User: What surface does this nanobody cover on its target, a bAvd-like domain-containing protein from candidate-phyla bacteria?

Target: MNIVPHIPKGARYTIGARIENKLLDLLELGYIAYFSKKENKIEKVSECIFLLDTIKFIIPVAWDAKFVSHKQFEEISLKLEEIGRMLGGWKNKLENPEKKNRDFS

Starting nanobody: QVQLQESGGGLVQPGGSLRLSCAASGFIFSYHFMYWVRQAPEKGLEWVSTITYDGATKYYKDSVKGRFTVSRDNAKNTLYLQMNSLKPEDAAQYYCATFDSEDDERMYRGQGTQVTVSS

Predicted complex (target, then binder):
């Protein structure tokens, strides 16, 4: 993922690198959570959610400061929403593994 | 083509509230992030708020966070901005905006609605 085409070199090296590192950390934690033992999955998923929320906090600041383009801002925001829905659903399943639906769905 | 029509502006006293609306047509509203931007005589165009496709995520410029709330109703093709605790520095022409799906650098906006804050 290349999110830095419009960032000035100095600002890109600091702020752009932070964004890229956090996105890579999120992917890595997701991988670790997927392959973790059941007893550890809830903790790892919660770490992913915390990191996701951190990125959501940073990205509008980066966009307003011109570190990312509007296209990059929208693409990243959409991915974070998708990931957030998946992580939230995943965490809910891990916390309520035997919940039964009373209706077909 | 893309049409955006803002309304709801007016004159309010400091501390007052206004609710802006933006009627959208000519595109699939639910497939676009929507933006509020504003322009005051002393400044260029200033970003205020952004809302994602279904409203799951909302972003605000720091100076309006906690006072303004963006929302959308995709069934009515309408974008809203609830502005509370208005300050003189919020006085501006407010525009709703979105970006061209074919030219990602082209911004569409309406004619705007004027917000004036004075005692």
């Amino acid at each position: 993922m290349n999110i830095v085409p419009h960032i000035p070199k100095g600002a890109r090296y600091t702020i752009g690198a932070r964004i890229e590192n956090k996105l890579l950390d999120l992917l890595e934690l997701g991988y670790i959570a997927y392959f973790s033992k059941k007893e550890n999955k809830i903790e790892k998923v919660s770490e992913c959610i915390f990191l996701l929320d951190t990125i959501k906090f940073i990205i509008p600041v980066a966009w307003d400061a011109k570190f990312v383009s509007h296209k990059q801002f929208e693409e990243i925001s959409l991915k974070l929403e998708e990931i957030g829905r998946m992580l939230g659903g995943w965490k809910n399943k891990l916390e309520n593994p035997e919940k039964k639906n009373r209706d077909f769905s | 083509q893309v049409q955006l029509q803002e309304s709801g502006g007016g004159l309010v006293q400091p501390g007052g509230s206004l609710r802006l609306s933006c009627a959208a047509s000519g595109f699939i509203f639910s497939y676009h992030f929507m933006y509020w931007v504003r322009q005051a005589p002393e400044k260029g165009l200033e970003w205020v708020s952004t809302i994602t496709y279904d409203g799951a995520t909302k972003y605000y410029k720091d100076s309006v966070k906690g006072r303004f709330t963006v929302s959308r109703d995709n069934a009515k093709n309408t974008l809203y901005l609830q502005m509370n605790s208005l300050k003189p520095e919020d006085a501006a022409q407010y525009y709703c905006a979105t970006f061209d799906s074919e030219d990602d650098e082209r911004m569409y906006r309406g004619q705007g609605t004027q917000v004036t804050v004075s005692s």

Advisor: It covers a helical face where the target's Pro60, Trp63, Phe73 and Leu78 lie among polar residues such as Glu74, Ser77 and Glu81. Numbering is sequential along each chain, not by antibody convention. All structures and binding effects here are predicted, not measured.

User: What do the nanobody mutations Tyr35Phe and Thr52Ser do?

Advisor: Computed binding falls sharply. Phenylalanine lacks the hydroxyl that bonds to target Glu74, and serine trims a side chain touching target Glu81. The mutant has no reliable pose, so either explanation is an inference.

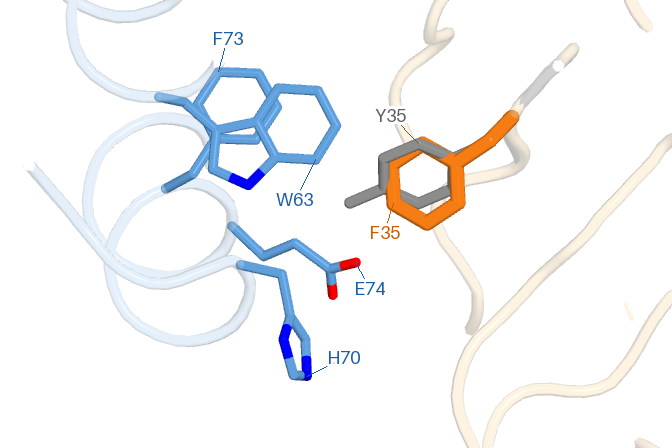
Tyr35Phe overlaid on the earlier pose near target Trp63 and Glu74, with the old side chain gray, the new orange and target residues blue. The close-ups each come from a single predicted structure, whose polar contacts are dashed; the discussion ignores those that don't recur across predictions.

User: What about Phe33Ile with Asp104Glu?

Advisor: This mutant comes out far behind the start in the prediction. Originally, Phe33 rests against target Glu74 and Ser77, and Asp104 against target His70 and Lys71. Where their replacements sit is uncertain.

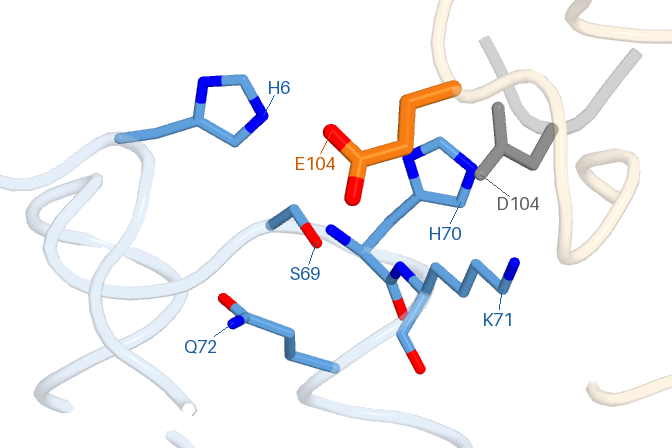
Asp104Glu overlaid on the earlier pose near target His70 and Lys71.

User: And Tyr53Trp with Asp54Gly, in CDR2?

Advisor: Computed binding goes up, making this the best design so far. Tryptophan keeps tyrosine's contact with target Leu78. Glycine gives up a salt bridge to target Arg85 but removes a negative charge beside target Glu81, which may be a worthwhile trade.

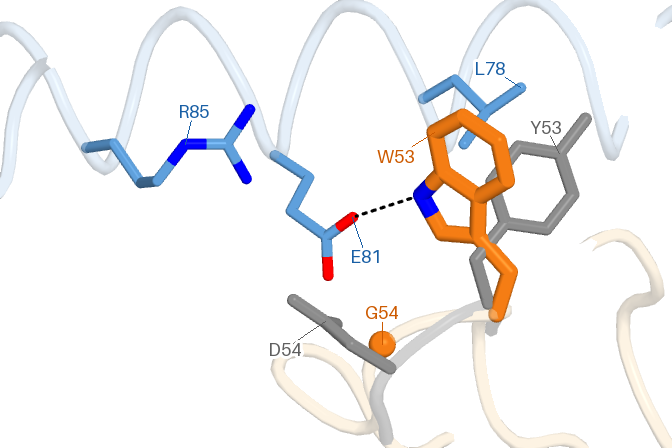
Tyr53Trp and Asp54Gly with target Leu78, Glu81 and Arg85.

User: Building on that, Thr50Asp and Tyr59Phe?

Advisor: Computed binding drops steeply, with no dependable pose. Both original residues touch target Phe73, and Tyr59 hydrogen-bonds to target Ser77. A charge beside that ring or the missing hydroxyl could be responsible.

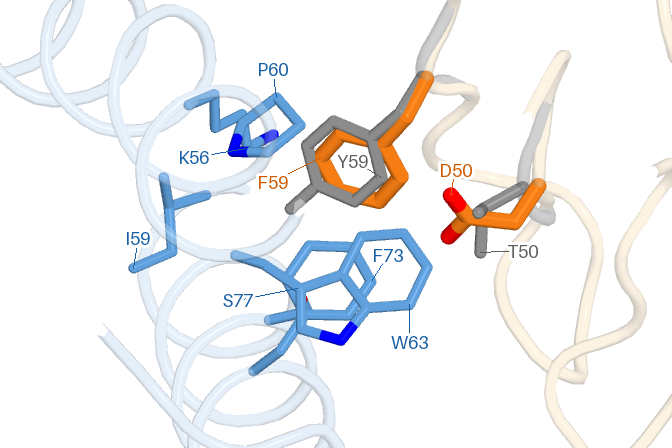
Thr50Asp and Tyr59Phe overlaid on the earlier pose near target Phe73 and Ser77.

User: How does Phe33Trp with Tyr59Val fare?

Advisor: It lands far behind in the prediction and cannot be placed confidently. Tyr59 spreads across target Lys56, Ile59, Pro60, Phe73 and Ser77, probably beyond valine's reach, while tryptophan may crowd Phe33's site.

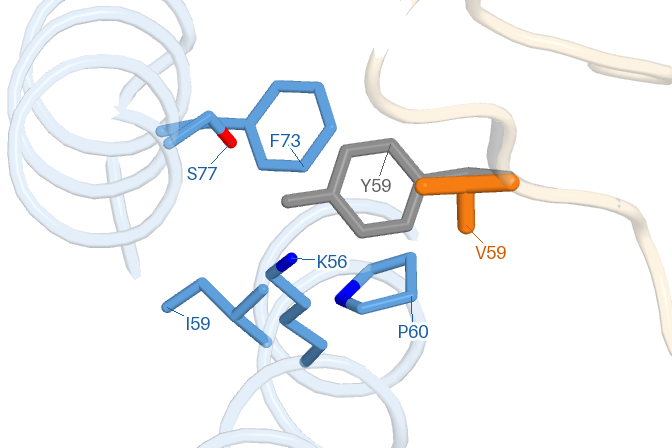
Tyr59Val overlaid on the earlier pose near target Ile59, Pro60 and Phe73.

User: Phe99Asn and Asp104Gln, in CDR3?

Advisor: Computed binding goes far down. Beforehand, Phe99 leans on target His70, which Asp104 only grazes. Losing the aromatic ring may matter, but the new contacts are unresolved.

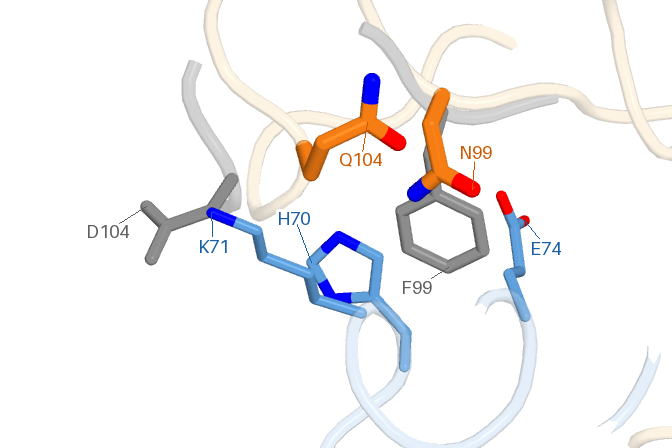
Phe99Asn and Asp104Gln overlaid on the earlier pose near target His70.

User: What happens with Thr52Lys and Tyr59Trp?

Advisor: The prediction puts it far behind, without a trustworthy pose. Both replacements are bulkier, and they remove the hydroxyls suited to bonding with target Glu81 and Ser77.

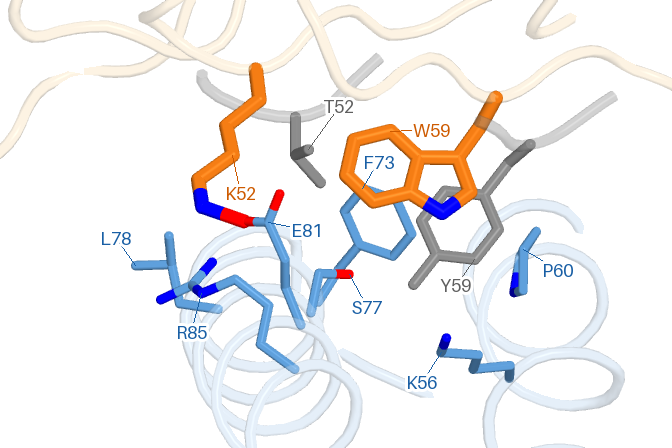
Thr52Lys and Tyr59Trp with target Phe73, Ser77 and Glu81.

User: And Thr52Lys paired with Trp53Met?

Advisor: Again computed binding falls heavily. The original pair meets target Glu81 and Leu78; the new pair's placement is unclear. Lysine complements glutamate's charge but may be too long here.

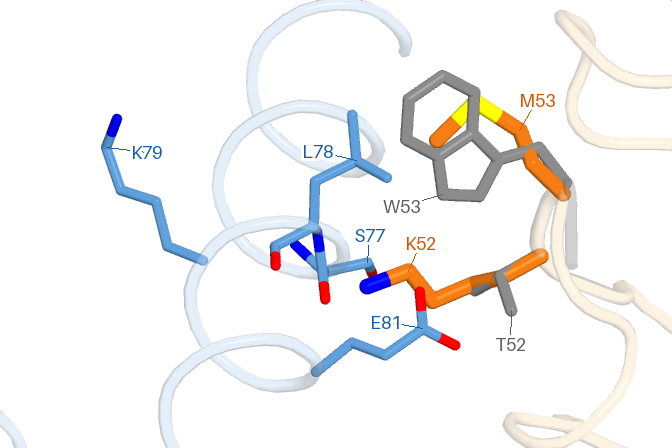
Thr52Lys and Trp53Met overlaid on the earlier pose near target Leu78 and Glu81.

User: Phe33Ser with Thr52Gln?

Advisor: That comes out far behind in the prediction, with no settled pose. Serine probably cannot replace a ring covering target Glu74, Ser77 and Leu78, and glutamine may overshoot threonine's bond to target Glu81.

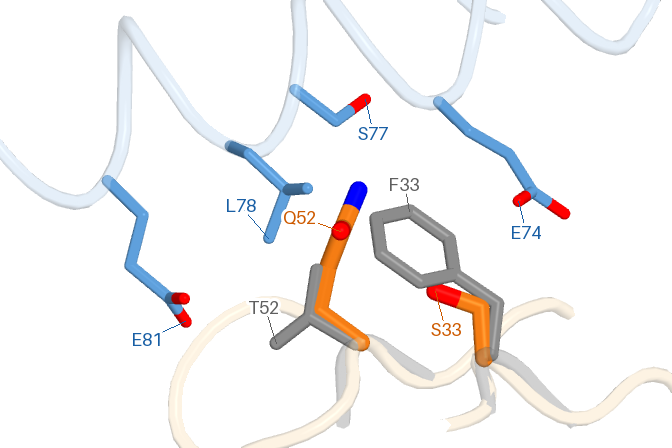
Phe33Ser and Thr52Gln overlaid on the earlier pose near target Ser77 and Glu81.

User: What of Phe33Tyr and Trp53Gly?

Advisor: Computed binding is much lower. Both original rings touch target Leu78. Removing one and adding a hydroxyl to the other may spoil that nonpolar packing, though no reliable structure shows it.

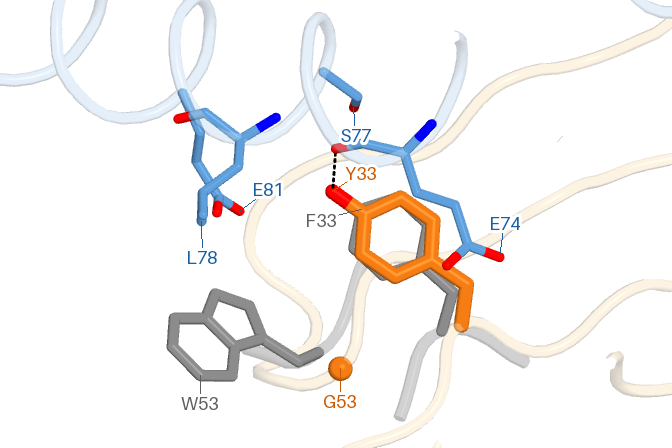
Phe33Tyr and Trp53Gly with target Glu74 and Leu78.

User: Suppose Phe33Tyr comes with Tyr59His?

Advisor: This mutant also trails badly in the prediction, its pose uncertain. Both original residues contact target Ser77, and the shorter histidine may miss tyrosine's hydrogen bond there.

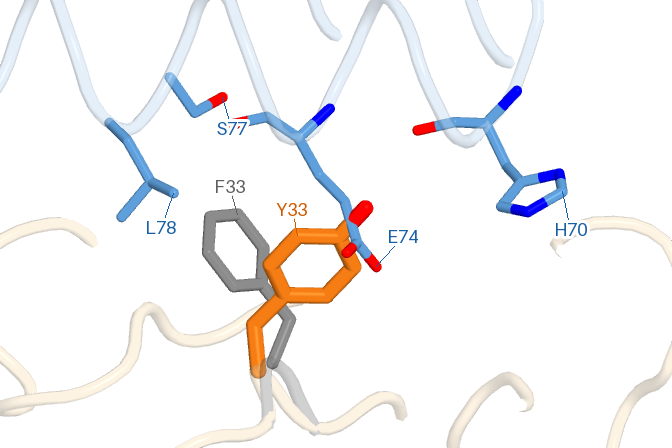
Phe33Tyr overlaid on the earlier pose near target Glu74, Ser77 and Leu78.

User: How about Trp53Phe and Met107Glu?

Advisor: It comes out ahead in the prediction, and both mutations carry forward. Phenylalanine keeps the contact with target Leu78, neither residue at 107 steadily touches the target, and the nanobody's Ala56 loses a backbone hydrogen bond to target Glu81. These contacts don't explain the gain.

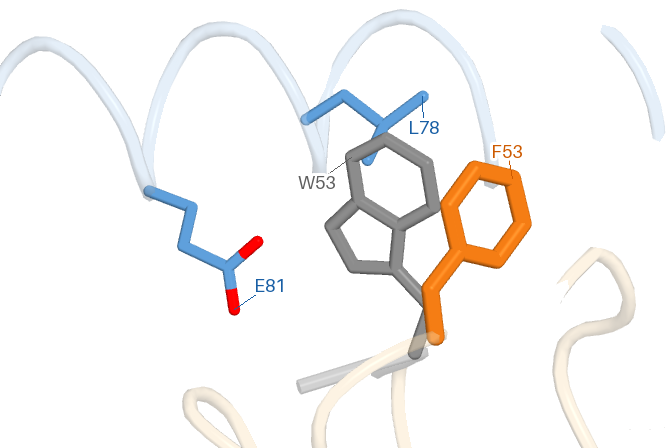
Trp53Phe with target Leu78 and Glu81.

User: From there, Phe53Arg and Thr57Leu?

Advisor: Computed binding rises, giving a new best design so far. Arginine still lies against target Leu78. Leucine trades threonine's hydrogen bonds to target Glu81 for packing against target Lys56 and Ser77, while the nanobody's Ala56 regains its backbone bond. The new packing may help, but neither mutation is tested alone.

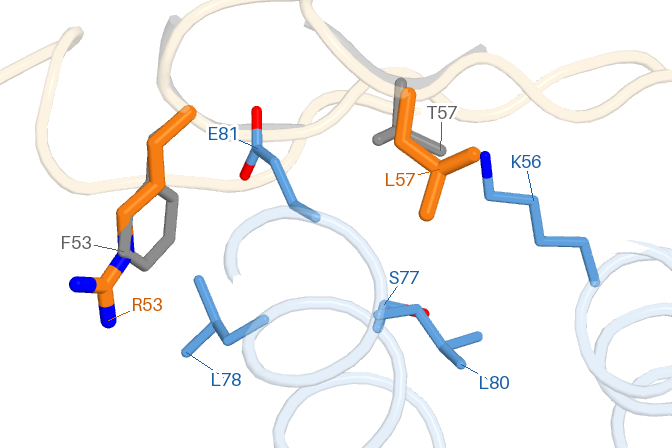
Phe53Arg and Thr57Leu with target Lys56, Ser77 and Leu78.

User: Thr52His with Tyr59Thr?

Advisor: Computed binding plunges, and no convincing pose emerges. Histidine may not reproduce Thr52's bond to target Glu81, and threonine is probably too small to cover target Ile59, Pro60 and Phe73.

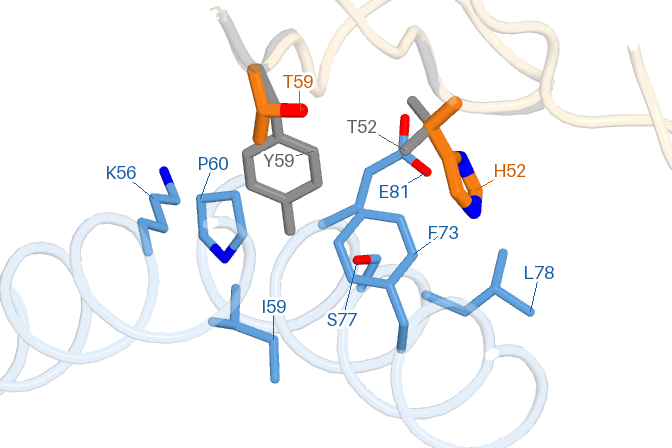
Thr52His and Tyr59Thr overlaid on the earlier pose near target Phe73 and Glu81.

User: What do Thr52Val and Leu57Ser do?

Advisor: They leave the mutant far behind in the prediction. Valine resembles threonine in shape but lacks its hydroxyl, and only brushes target Ser77 and Glu81. Serine hydrogen-bonds to that glutamate, yet leucine's packing and the backbone bond from the nanobody's Ala56 disappear. It seems to matter which residues engage the glutamate.

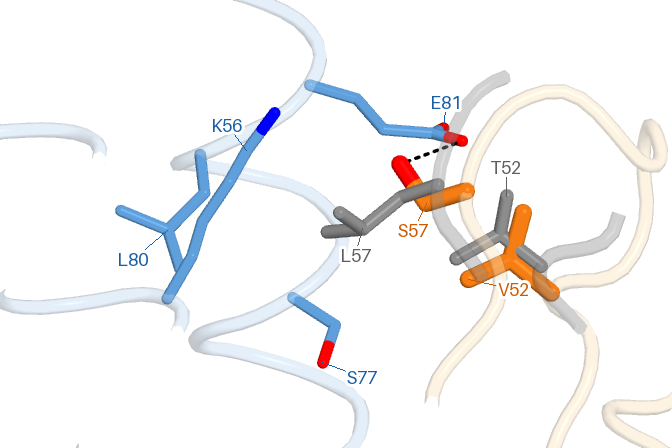
Thr52Val and Leu57Ser with target Lys56, Ser77 and Glu81.

User: And Phe33Ile with Tyr35Phe, in CDR1?

Advisor: Computed binding goes down a long way. Position 33 shifts from target Glu74, Ser77 and Leu78 to Phe73 and Glu74. Position 35 loses its bond to target Glu74 and retains only target Trp63. The nanobody's Arg53 leaves target Leu78 to pair with Glu74, and its Lys61 loses a salt bridge to target Asp64, suggesting a wider disturbance.

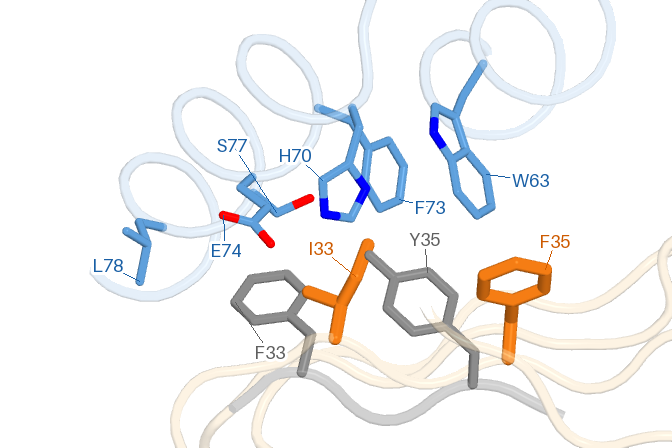
Phe33Ile and Tyr35Phe with target Trp63, Phe73 and Glu74.

User: Phe99Tyr with Glu107Met?

Advisor: Computed binding stays about level, so neither is kept. Either ring at 99 rests on target His70, and position 107 still has no lasting target contact.

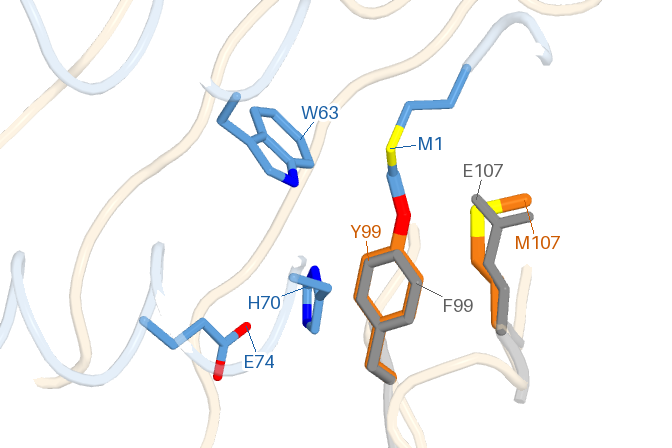
Phe99Tyr and Glu107Met with target Trp63, His70 and Glu74.

User: What about Tyr35Asn and Asp104Gln?

Advisor: This mutant comes out behind in the prediction. Tyr35 contacts target Trp63, His70 and Phe73 and bonds to Glu74, whereas asparagine barely reaches Trp63. Glutamine only skims target His70 and Lys71, where aspartate packs, and Glu74. Looser packing at either site could explain the drop.

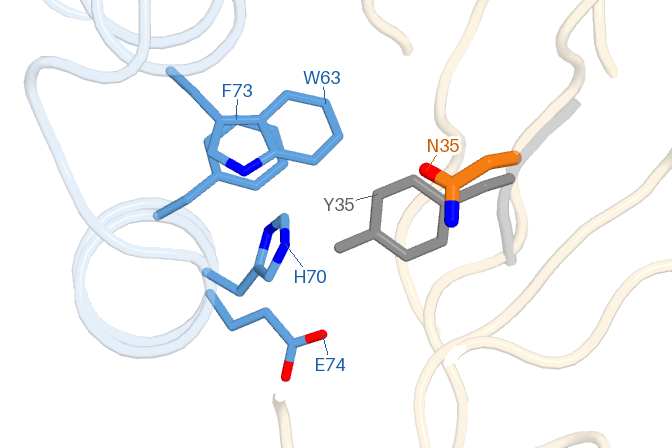
Tyr35Asn with target Trp63, His70, Phe73 and Glu74.

User: Which design is best overall?

Advisor: The one carrying Tyr53Arg, Asp54Gly, Thr57Leu and Met107Glu relative to the start. Its computed binding is far higher, and its modelled interface is moderately confident.

Its sequence: QVQLQESGGGLVQPGGSLRLSCAASGFIFSYHFMYWVRQAPEKGLEWVSTITRGGALKYYKDSVKGRFTVSRDNAKNTLYLQMNSLKPEDAAQYYCATFDSEDDEREYRGQGTQVTVSS

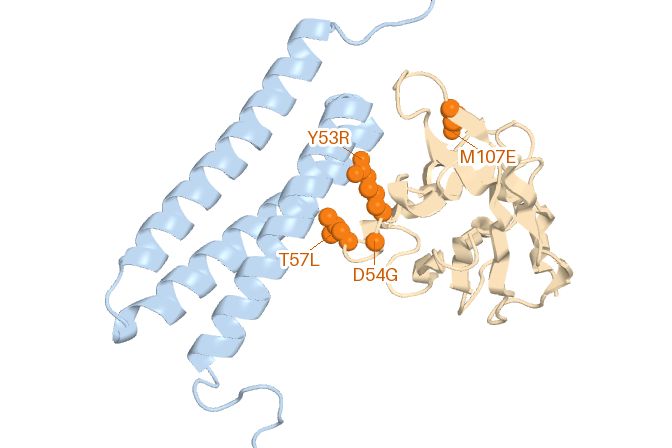
The final complex, with the target pale blue, the nanobody pale orange and side chains differing from the start as orange spheres.

User: So what does this target want from a binder?

Advisor: The predictions favor aromatic packing with well-placed hydroxyls. On the binder, that means Phe33 against target Glu74, Ser77 and Leu78, tyrosines at 35 and 59 bonding to target Glu74 and Ser77, and a compact Thr52 bonding to target Glu81. Every mutant altering those positions falls behind, though mutations always come in pairs.

Around that core, the best design keeps framework Trp47 on target Pro60 and Trp63, framework Lys61 paired with target Asp64, and a ring at 99 on target His70. Binder position 53 accepts several large side chains that reach target Leu78, and the favored combination includes glycine at 54 and leucine at 57. The predictions argue against resizing the core residues or removing their hydroxyls and, more tentatively, against placing acidic side chains beside target Phe73 or Glu81.